User: The target is an HPt domain-containing protein from Myxococcia: MSLDMAKYRSIFLEEATDHLGEISRALFELEKEMANAEAIDTLFRMAHSIKSMAASLGYDAVADLSHRMEDRMEGIRAGGRVRSQDELALLFRALEALEAMVEAVSNEEDPTPADEALLALLGKETAEAAPSETLSDGSVPDAESQPGPSVPIQPDRVGGEPKKVRR

The starting nanobody is: EVQLVESGGGVVQPGRSLRLSCAASGFTISDYYMHWVRQAPGKGLEWIGNIFYRGRTYYNPSLKSLVTISRDDSTNTLYLQMNSLRAEDTAIYYCARSDLPFGLFDYWGKGTLVTVSS

This is the structural model for those sequences.
């Protein structure tokens, strides 16, 4: 499917900038209270939204980093808290990398992929991120859950198939 | 088991206002971009606008002064307020869900018919 990239880039920039602000605020709350459920939920929702937008527009670096943040946040949400200062620092590194990528998009440049060590640490389940050295330990991604429902179809087939069968 | 059920349509005289509802179940409405779309008889789909996290909204510029989208997170219900209705607002009105602010909907309601007729 071919998108009107200029229009969608503009919408992406506006929404991604809003979501990065929400992530920043949530991380600040987690510095104060690592078990802040609302902040954890905000981080997860915002990472998921950025991932979905980026994947749909072909901004692969943004989508990959956001996906790995989402994976990390899923583990944090399951445990009810950020589990260490090192894990919090990892999330701040991810935020900074996302901000740089969104700025590249705003300058009409391709975002540079995130550092592989960062991506690997974000993708691991909790244990590898707890020690600070583990922040640079790579490569055990937890496969997951993906899938944004990249649903293309509007119900233009009202006469034929009124249901949403997702076309 | 995601469901979206629109209601509140009917026959209304020109110049009046109407509020449509969309009851959502199977998911939390504030987690998604929720959109309103309409289809006039014999015409294509026309996007009305959307709402997302913390109530941020976008509207079709041609409708911007005539409609308001809101939601009530405690009842998981999306609303469309339409004012100063005209005959050309006669359409089936759908609510739709997406992960995106710009369409590509994964679930739609069955729609509710609004007929503006003197």
């Amino acid at each position: 499917m071919s998108l009107d990239m200029a229009k969608y880039r503009s919408i992406f920039l506006e929404e991604a900038t809003d979501h990065l602000g929400e992530i920043s605020r949530a991380l600040f709350e987690l510095e104060k209270e690592m078990a802040n459920a609302e902040a954890i939920d905000t981080l997860f929702r915002m990472a998921h939204s950025i991932k979905s937008m980026a994947a749909s527009l072909g901004y692969d670096a943004v989508a990959d980093l956001s996906h790995r943040m989402e994976d990390r946040m899923e583990g944090i949400r399951a445990g009810g808290r950020v589990r260490s200062q090192d894990e919090l620092a990892l999330l701040f590194r991810a935020l900074e990398a996302l901000e740089a990528m969104v700025e590249a998009v705003s300058n009409e440049e391709d975002p540079t992929p995130a550092d592989e060590a960062l991506l690997a640490l974000l993708g691991k389940e909790t244990a590898e991120a707890a020690p600070s050295e583990t922040l640079s330990d790579g490569s055990v991604p937890d496969a997951e859950s993906q899938p944004g429902p990249s649903v293309p179809i509007q119900p233009d087939r009202v006469g034929g198939e009124p249901k949403k069968v997702r076309r | 088991e995601v469901q979206l059920v629109e209601s509140g349509g009917g026959v209304v005289q020109p110049g009046r206002s109407l509020r449509l509802s969309c009851a959502a179940s199977g998911f939390t409405i504030s987690d998604y971009y929720m959109h309103w779309v309409r289809q006039a008889p014999g015409k294509g789909l026309e996007w009305i606008g959307n709402i997302f996290y913390r109530g941020r909204t976008y509207y079709n510029p041609s409708l911007k002064s005539l409609v308001t989208i809101s939601r009530d997170d405690s009842t998981n219900t999306l609303y469309l307020q339409m004012n100063s209705l005209r005959a050309e607002d006669t359409a089936i009105y759908y609510c739709a869900r997406s992960d995106l602010p710009f369409g590509l909907f994964d679930y739609w309601g069955k729609g509710t018919l609004v007929t503006v007729s003197s």

Where does it sit?

Reply: Mainly on the target's helices, covering acidic Glu15 and Asp18, basic Arg45, and nonpolar Ile11, Met46, Met53 and Leu57. These structures and all binding effects, however plausible, are computed rather than measured.

User: How does binding shift, if at all, with Asp31 to Glu in the binder's CDR1?

Reply: Predicted binding hardly shifts, so the start remains the running best. Either acid forms a salt bridge with target Arg45, though the pose moves and binder Tyr58 stops packing against target Glu15.

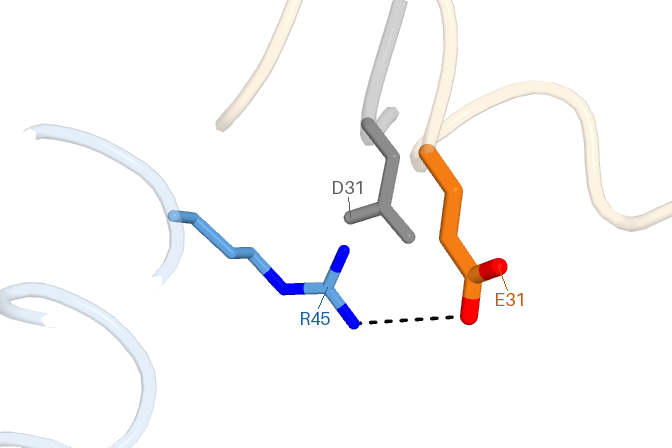
Asp31 to Glu beside target Arg45, with the old side chain gray, the new orange and the target blue. In every panel, a dashed line is a polar contact in that particular model; only those that persist from model to model count as bonds in the text.

User: Would Tyr53 to Trp in CDR2, with Phe105 to Ile in CDR3, improve on the running best?

Reply: No, a predicted setback, with no reliable pose. Tyr53 hydrogen-bonds to target Thr42 and lies against Arg45 and Met46, while binder Phe105 only grazes the target. Tryptophan may be too bulky, but neither change is isolated.

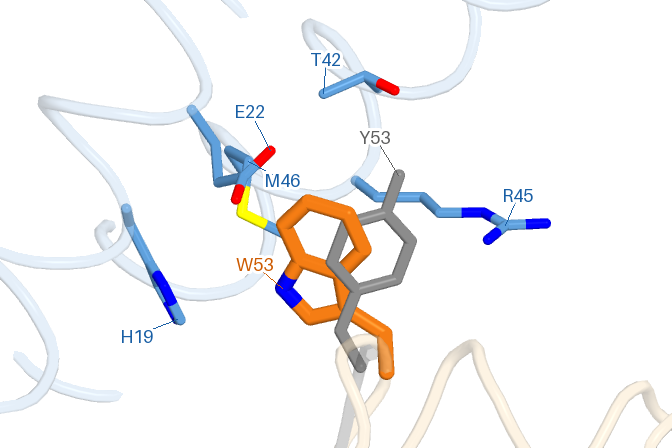
Tyr53 to Trp, overlaid on the earlier pose, near target Thr42, Arg45 and Met46.

User: Briefly, what do Tyr58 to Phe in CDR2 and Asp106 to Gly in CDR3 do?

Reply: They erode predicted binding and leave the placement uncertain. Phenylalanine lacks the hydroxyl Tyr58 can offer target Glu15, and glycine may loosen the loop. Either could matter.

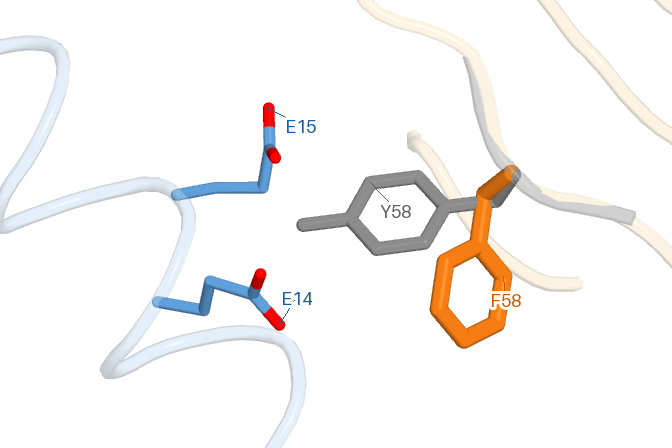
Tyr58 to Phe, overlaid on the earlier pose, near target Glu14 and Glu15.

User: Which way does binding move with Tyr53 to Ile, Tyr58 to Ile and, in CDR3, Asp99 to His?

Reply: Downward in the prediction, without a trustworthy pose. Isoleucine side chains cannot replace the tyrosines' hydrogen bonds to target Thr42 and Glu15. Binder Asp99 only brushes target His48 and Ser52, and its share is unknown.

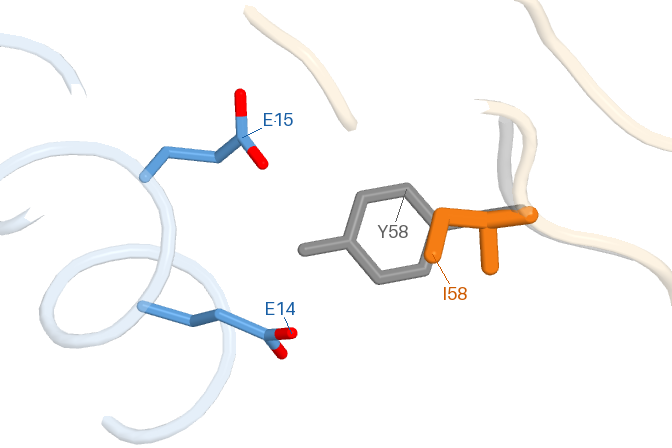
Tyr58 to Ile, overlaid on the earlier pose, near target Glu14 and Glu15.

User: Would Asp106 to Ile alone be an improvement?

Reply: No, a computed setback, with no dependable placement. Asp106 scarcely reaches target Val151, so contacts do not explain the loss.

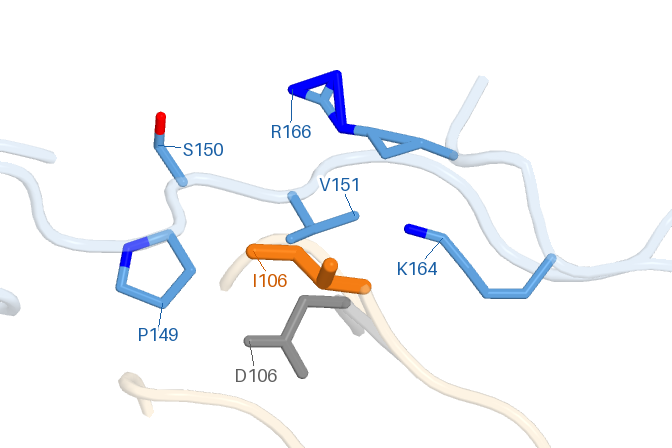
Asp106 to Ile, overlaid on the earlier pose, near target Val151.

User: How does Phe52 to Ile in CDR2 affect binding?

Reply: It weakens modelled binding, and the pose becomes uncertain. Phe52 rests against target His19 and Met46, where a flat ring probably fits better than a branched chain.

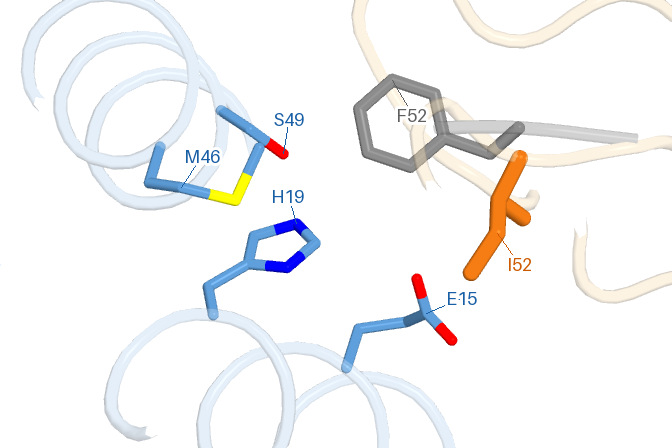
Phe52 to Ile, overlaid on the earlier pose, near target His19 and Met46.

User: Does binding shift with Tyr33 to His in CDR1 plus Tyr58 to Asn?

Reply: It is predicted to fall, and no convincing pose emerges. Both tyrosines hydrogen-bond to target Glu15, and Tyr33 also to target His19. Shorter replacements might miss these partners, but their effects cannot be separated.

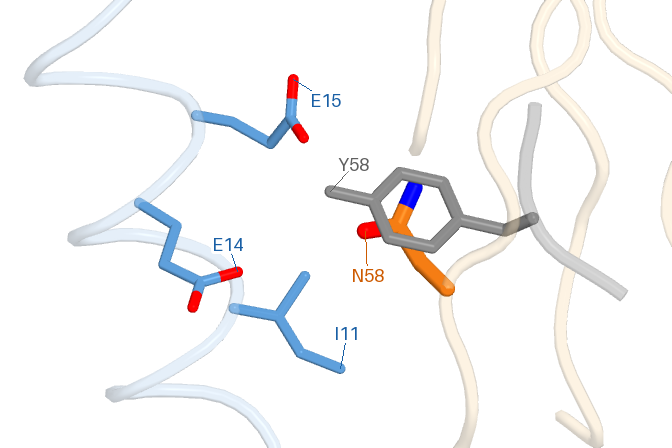
Tyr58 to Asn near target Ile11, Glu14 and Glu15.

User: Would Phe102 to Leu with Phe105 to Trp, both in CDR3, beat the running best?

Reply: No, a predicted step back, with the pose in doubt. Phe102 nestles against target Tyr8, Ile11 and Leu57. Leucine may cover that patch less well, or tryptophan may crowd the loop.

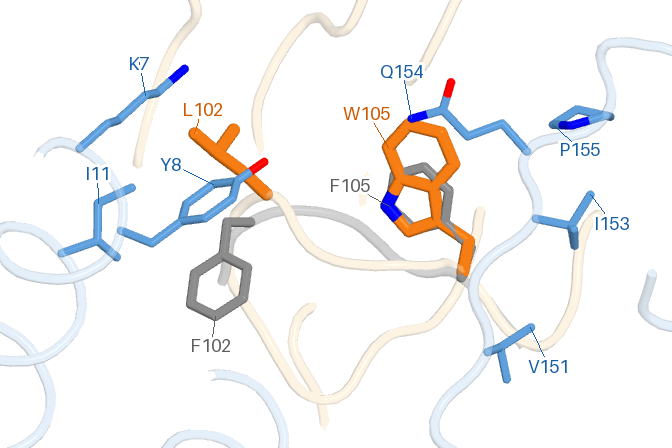
Phe102 to Leu and Phe105 to Trp, overlaid on the earlier pose, near target Tyr8, Ile11 and Ile153.

User: What does Phe52 to Arg do?

Reply: It erodes computed binding, leaving no reliable pose. As with isoleucine, losing the ring against target His19 and Met46 is the likely cost.

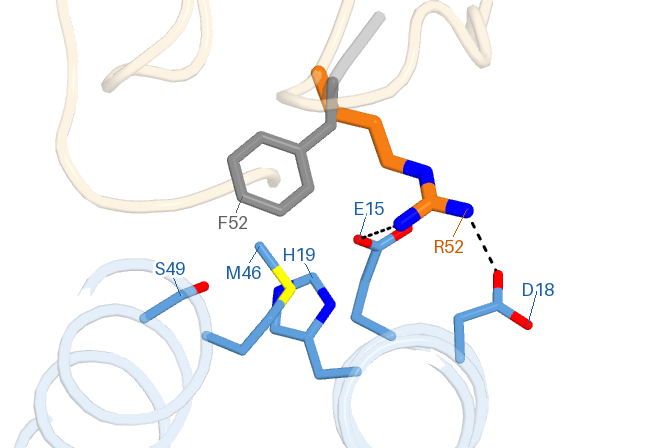
Phe52 to Arg near target His19 and Met46.

User: Where does binding go with Tyr58 to Lys, Asp99 to Asn and Pro101 to Tyr?

Reply: Down, as modelled, with placement unresolved. Pro101 in CDR3 fits against target Ile11, Glu15 and Met53. Tyrosine could disrupt that compact fit, though the other changes may contribute.

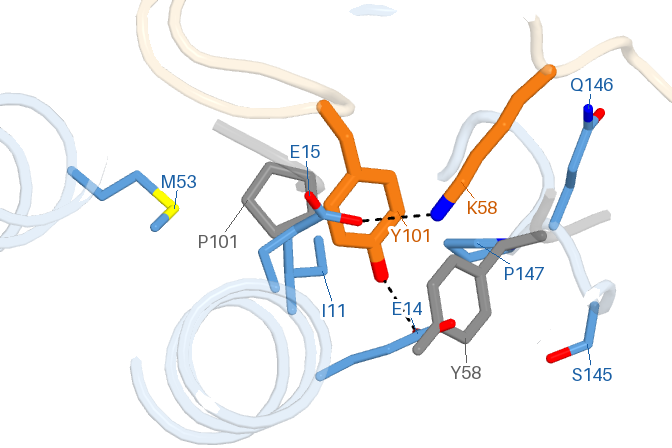
Pro101 to Tyr and Tyr58 to Lys near target Ile11, Glu15 and Met53.

User: Would switching to the Asp99 to Glu variant help?

Reply: No, it is predicted to be a lateral move, so the start stays. The pose shifts and the longer acid hydrogen-bonds to target His48 and Ser52, which aspartate only skims. Extra hydrogen bonds need not bring a net gain.

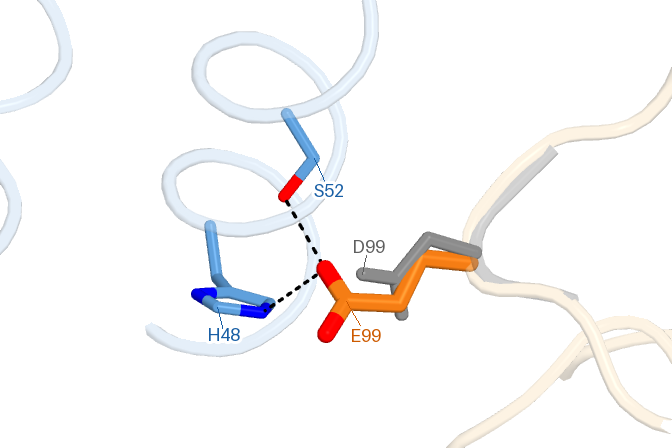
Asp99 to Glu near target His48 and Ser52, with the old binder overlaid on the new pose.

User: What is the effect of Asp99 to Gly with Phe102 to Tyr?

Reply: Expected binding drops, and the pose is unreliable. Glycine may slacken CDR3, while tyrosine brings a hydroxyl toward nonpolar target Ile11 and Leu57. Neither is tested alone.

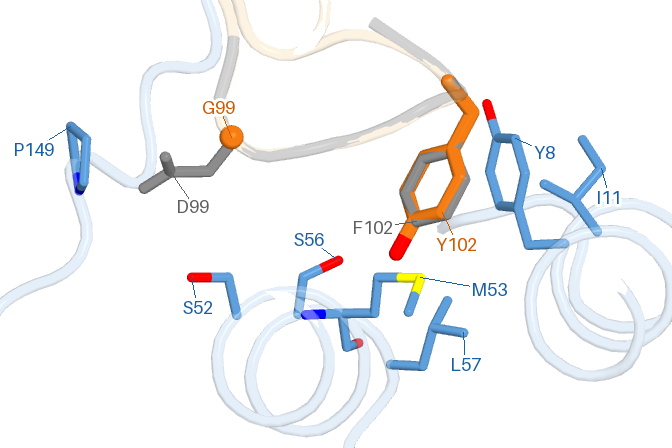
Phe102 to Tyr and Asp99 to Gly, overlaid on the earlier pose, near target Tyr8, Ser52 and Leu57.

User: How does binding shift with Ser30 to Met in CDR1?

Reply: Upward in the prediction, making this the running best. Ser30 grazes target Arg45, whereas methionine holds no consistent contact. The pose moves and binder Tyr58 loses its packing against target Glu15, so contacts leave the gain unexplained.

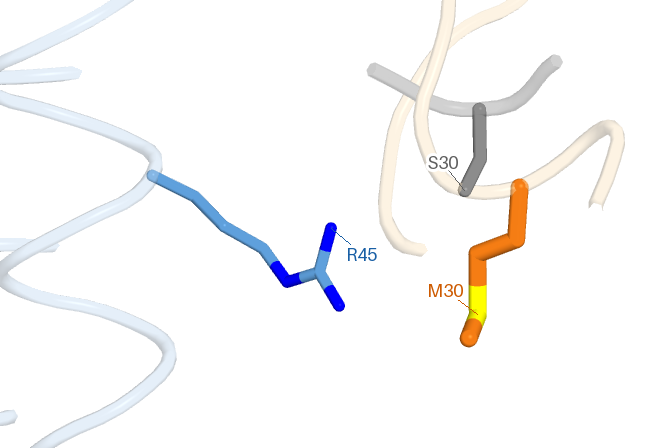
Ser30 to Met near target Arg45.

User: Would Arg56 to Leu in CDR2 improve on that?

Reply: No, a large predicted setback, without a credible pose. Arg56 forms salt bridges with target Glu15 and Asp18. Leucine cannot, which suggests this acidic patch needs a positive partner.

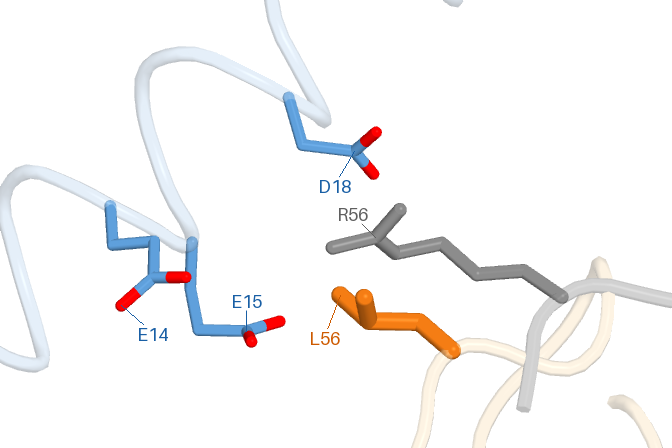
Arg56 to Leu near target Glu15 and Asp18.

User: What does Tyr33 to Asp do to binding?

Reply: It sharply erodes predicted binding, and placement is uncertain. Aspartate probably cannot reproduce tyrosine's hydrogen bonds to target Glu15 and His19, and its charge may repel that glutamate.

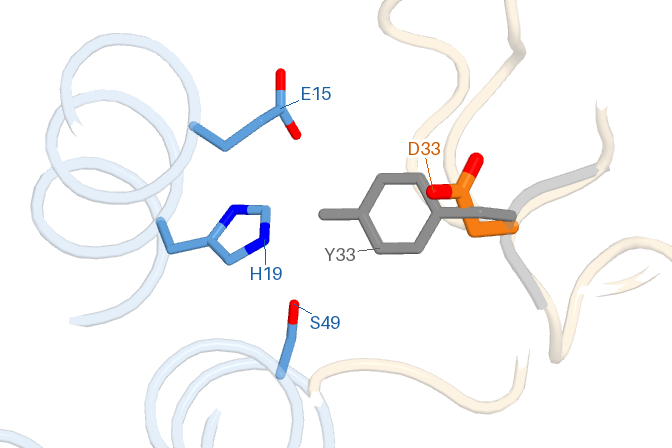
Tyr33 to Asp, overlaid on the earlier pose, near target Glu15 and His19.

User: How does binding move with Tyr58 to Arg, Phe102 to Arg and Gly103 to Ser?

Reply: Steeply downward, as computed, with no dependable pose. Tyr58 lies against target Ile11 and Glu14, while binder Gly103 has no lasting contact. Putting charge into Phe102's largely nonpolar site is a plausible cause, though not isolated.

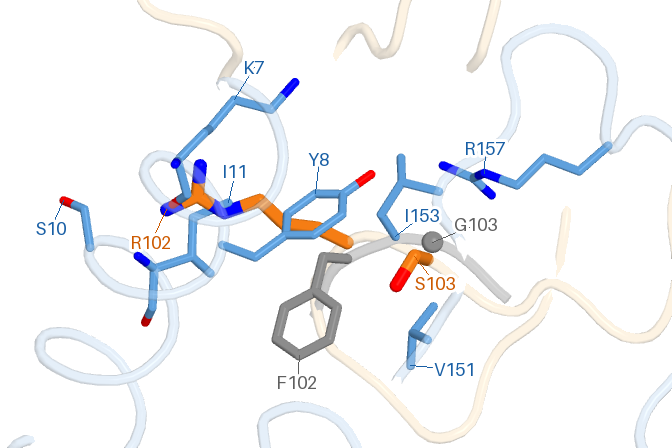
Phe102 to Arg and Gly103 to Ser, overlaid on the earlier pose, near target Tyr8 and Ile11.

User: Would Leu100 to Thr with Gly103 to Pro, both in CDR3, improve the running best?

Reply: Yes, a predicted improvement, and both carry forward. Threonine keeps leucine's packing against target Ser52 and Met53, while proline adds contact with target Tyr8 and may stiffen the loop. In the shifted pose, binder Tyr58 packs against and hydrogen-bonds to target Glu15, and binder Phe102 reaches target Ser56, although binder Tyr53 loses its hydrogen bond to target Thr42. The credit belongs to the pair.

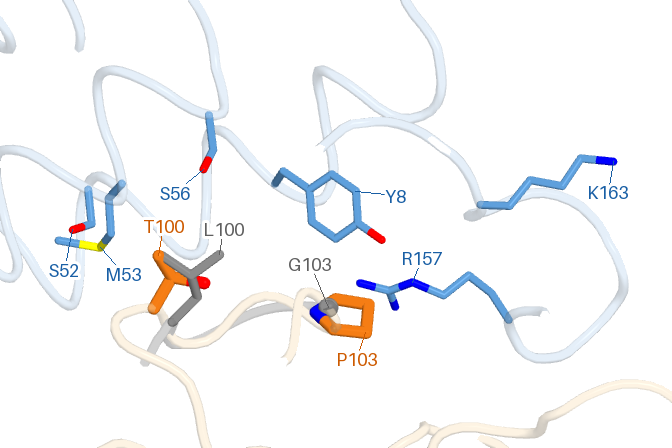
Leu100 to Thr and Gly103 to Pro near target Tyr8, Ser52 and Met53.

User: What do Tyr58 to Asn, Asp99 to Glu and Leu104 to Val do together?

Reply: They boost predicted binding and join the running best. Asn58 keeps a hydrogen bond to target Glu15 but gives up tyrosine's packing and its bond to target Glu14. In CDR3, Glu99 only brushes target His48 and Ser52, whereas Asp99 bonds to that histidine in the preceding pose. Val104, like leucine, makes only glancing contact.

The gain may come from the shifted pose: binder Arg54 gains a salt bridge with target Glu38, and binder Tyr53 and Arg56 settle against target Thr42 and Glu15, respectively. No single change can claim it.

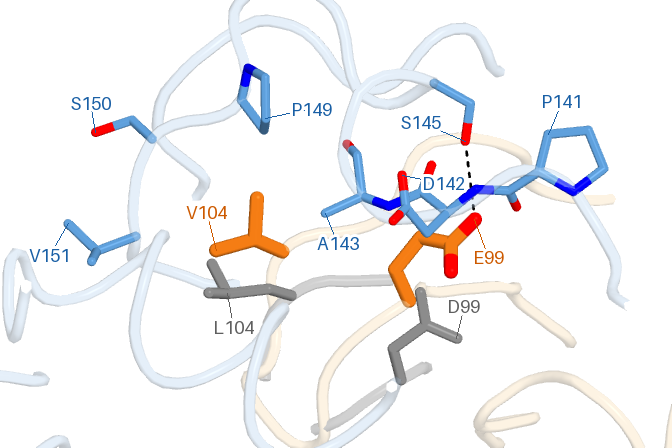
Asp99 to Glu and Leu104 to Val, with target Pro149, Ser150 and Val151.

User: Which design is best overall?

Reply: The one carrying Met30, Asn58, Glu99, Thr100, Pro103 and Val104, which is predicted to bind far better than the start, with a confidently modelled interface: EVQLVESGGGVVQPGRSLRLSCAASGFTIMDYYMHWVRQAPGKGLEWIGNIFYRGRTNYNPSLKSLVTISRDDSTNTLYLQMNSLRAEDTAIYYCARSETPFPVFDYWGKGTLVTVSS

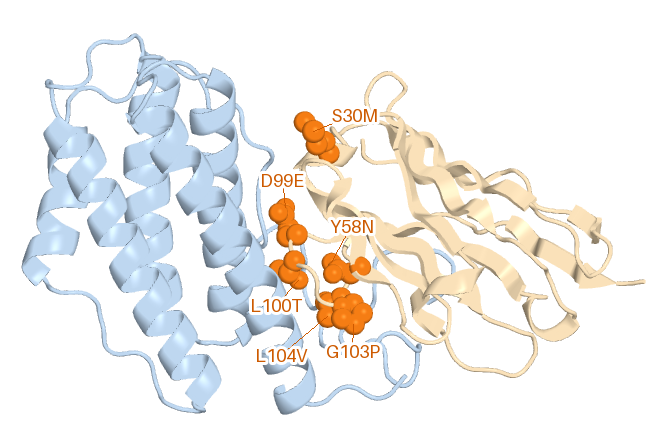
The final complex, with the target pale blue, the binder pale orange and side chains differing from the start as orange spheres.

User: What does this target want from a binder?

Reply: The predictions favor complementary charges and hydrogen bonds: binder Arg56 against target Glu15 and Asp18, binder Tyr33 against target Glu15 and His19, an acid at binder position 31 for target Arg45, and binder Arg54 near target Glu38. Binder position 58 can reach target Glu15 with tyrosine or, in some combinations, asparagine.

They also favor rings against the nonpolar surfaces: binder Phe52 and Tyr53 around target Met46, and binder Pro101, Phe102 and Pro103 over the patch formed by target Tyr8, Ile11, Met53 and Leu57.

On the binder, they argue against removing Arg56's charge, placing an acid at 33, losing the ring at 52 or putting isoleucine at 106. Replacing Tyr53, Pro101 or Phe102 also looks unfavorable, though that evidence comes only from combined changes.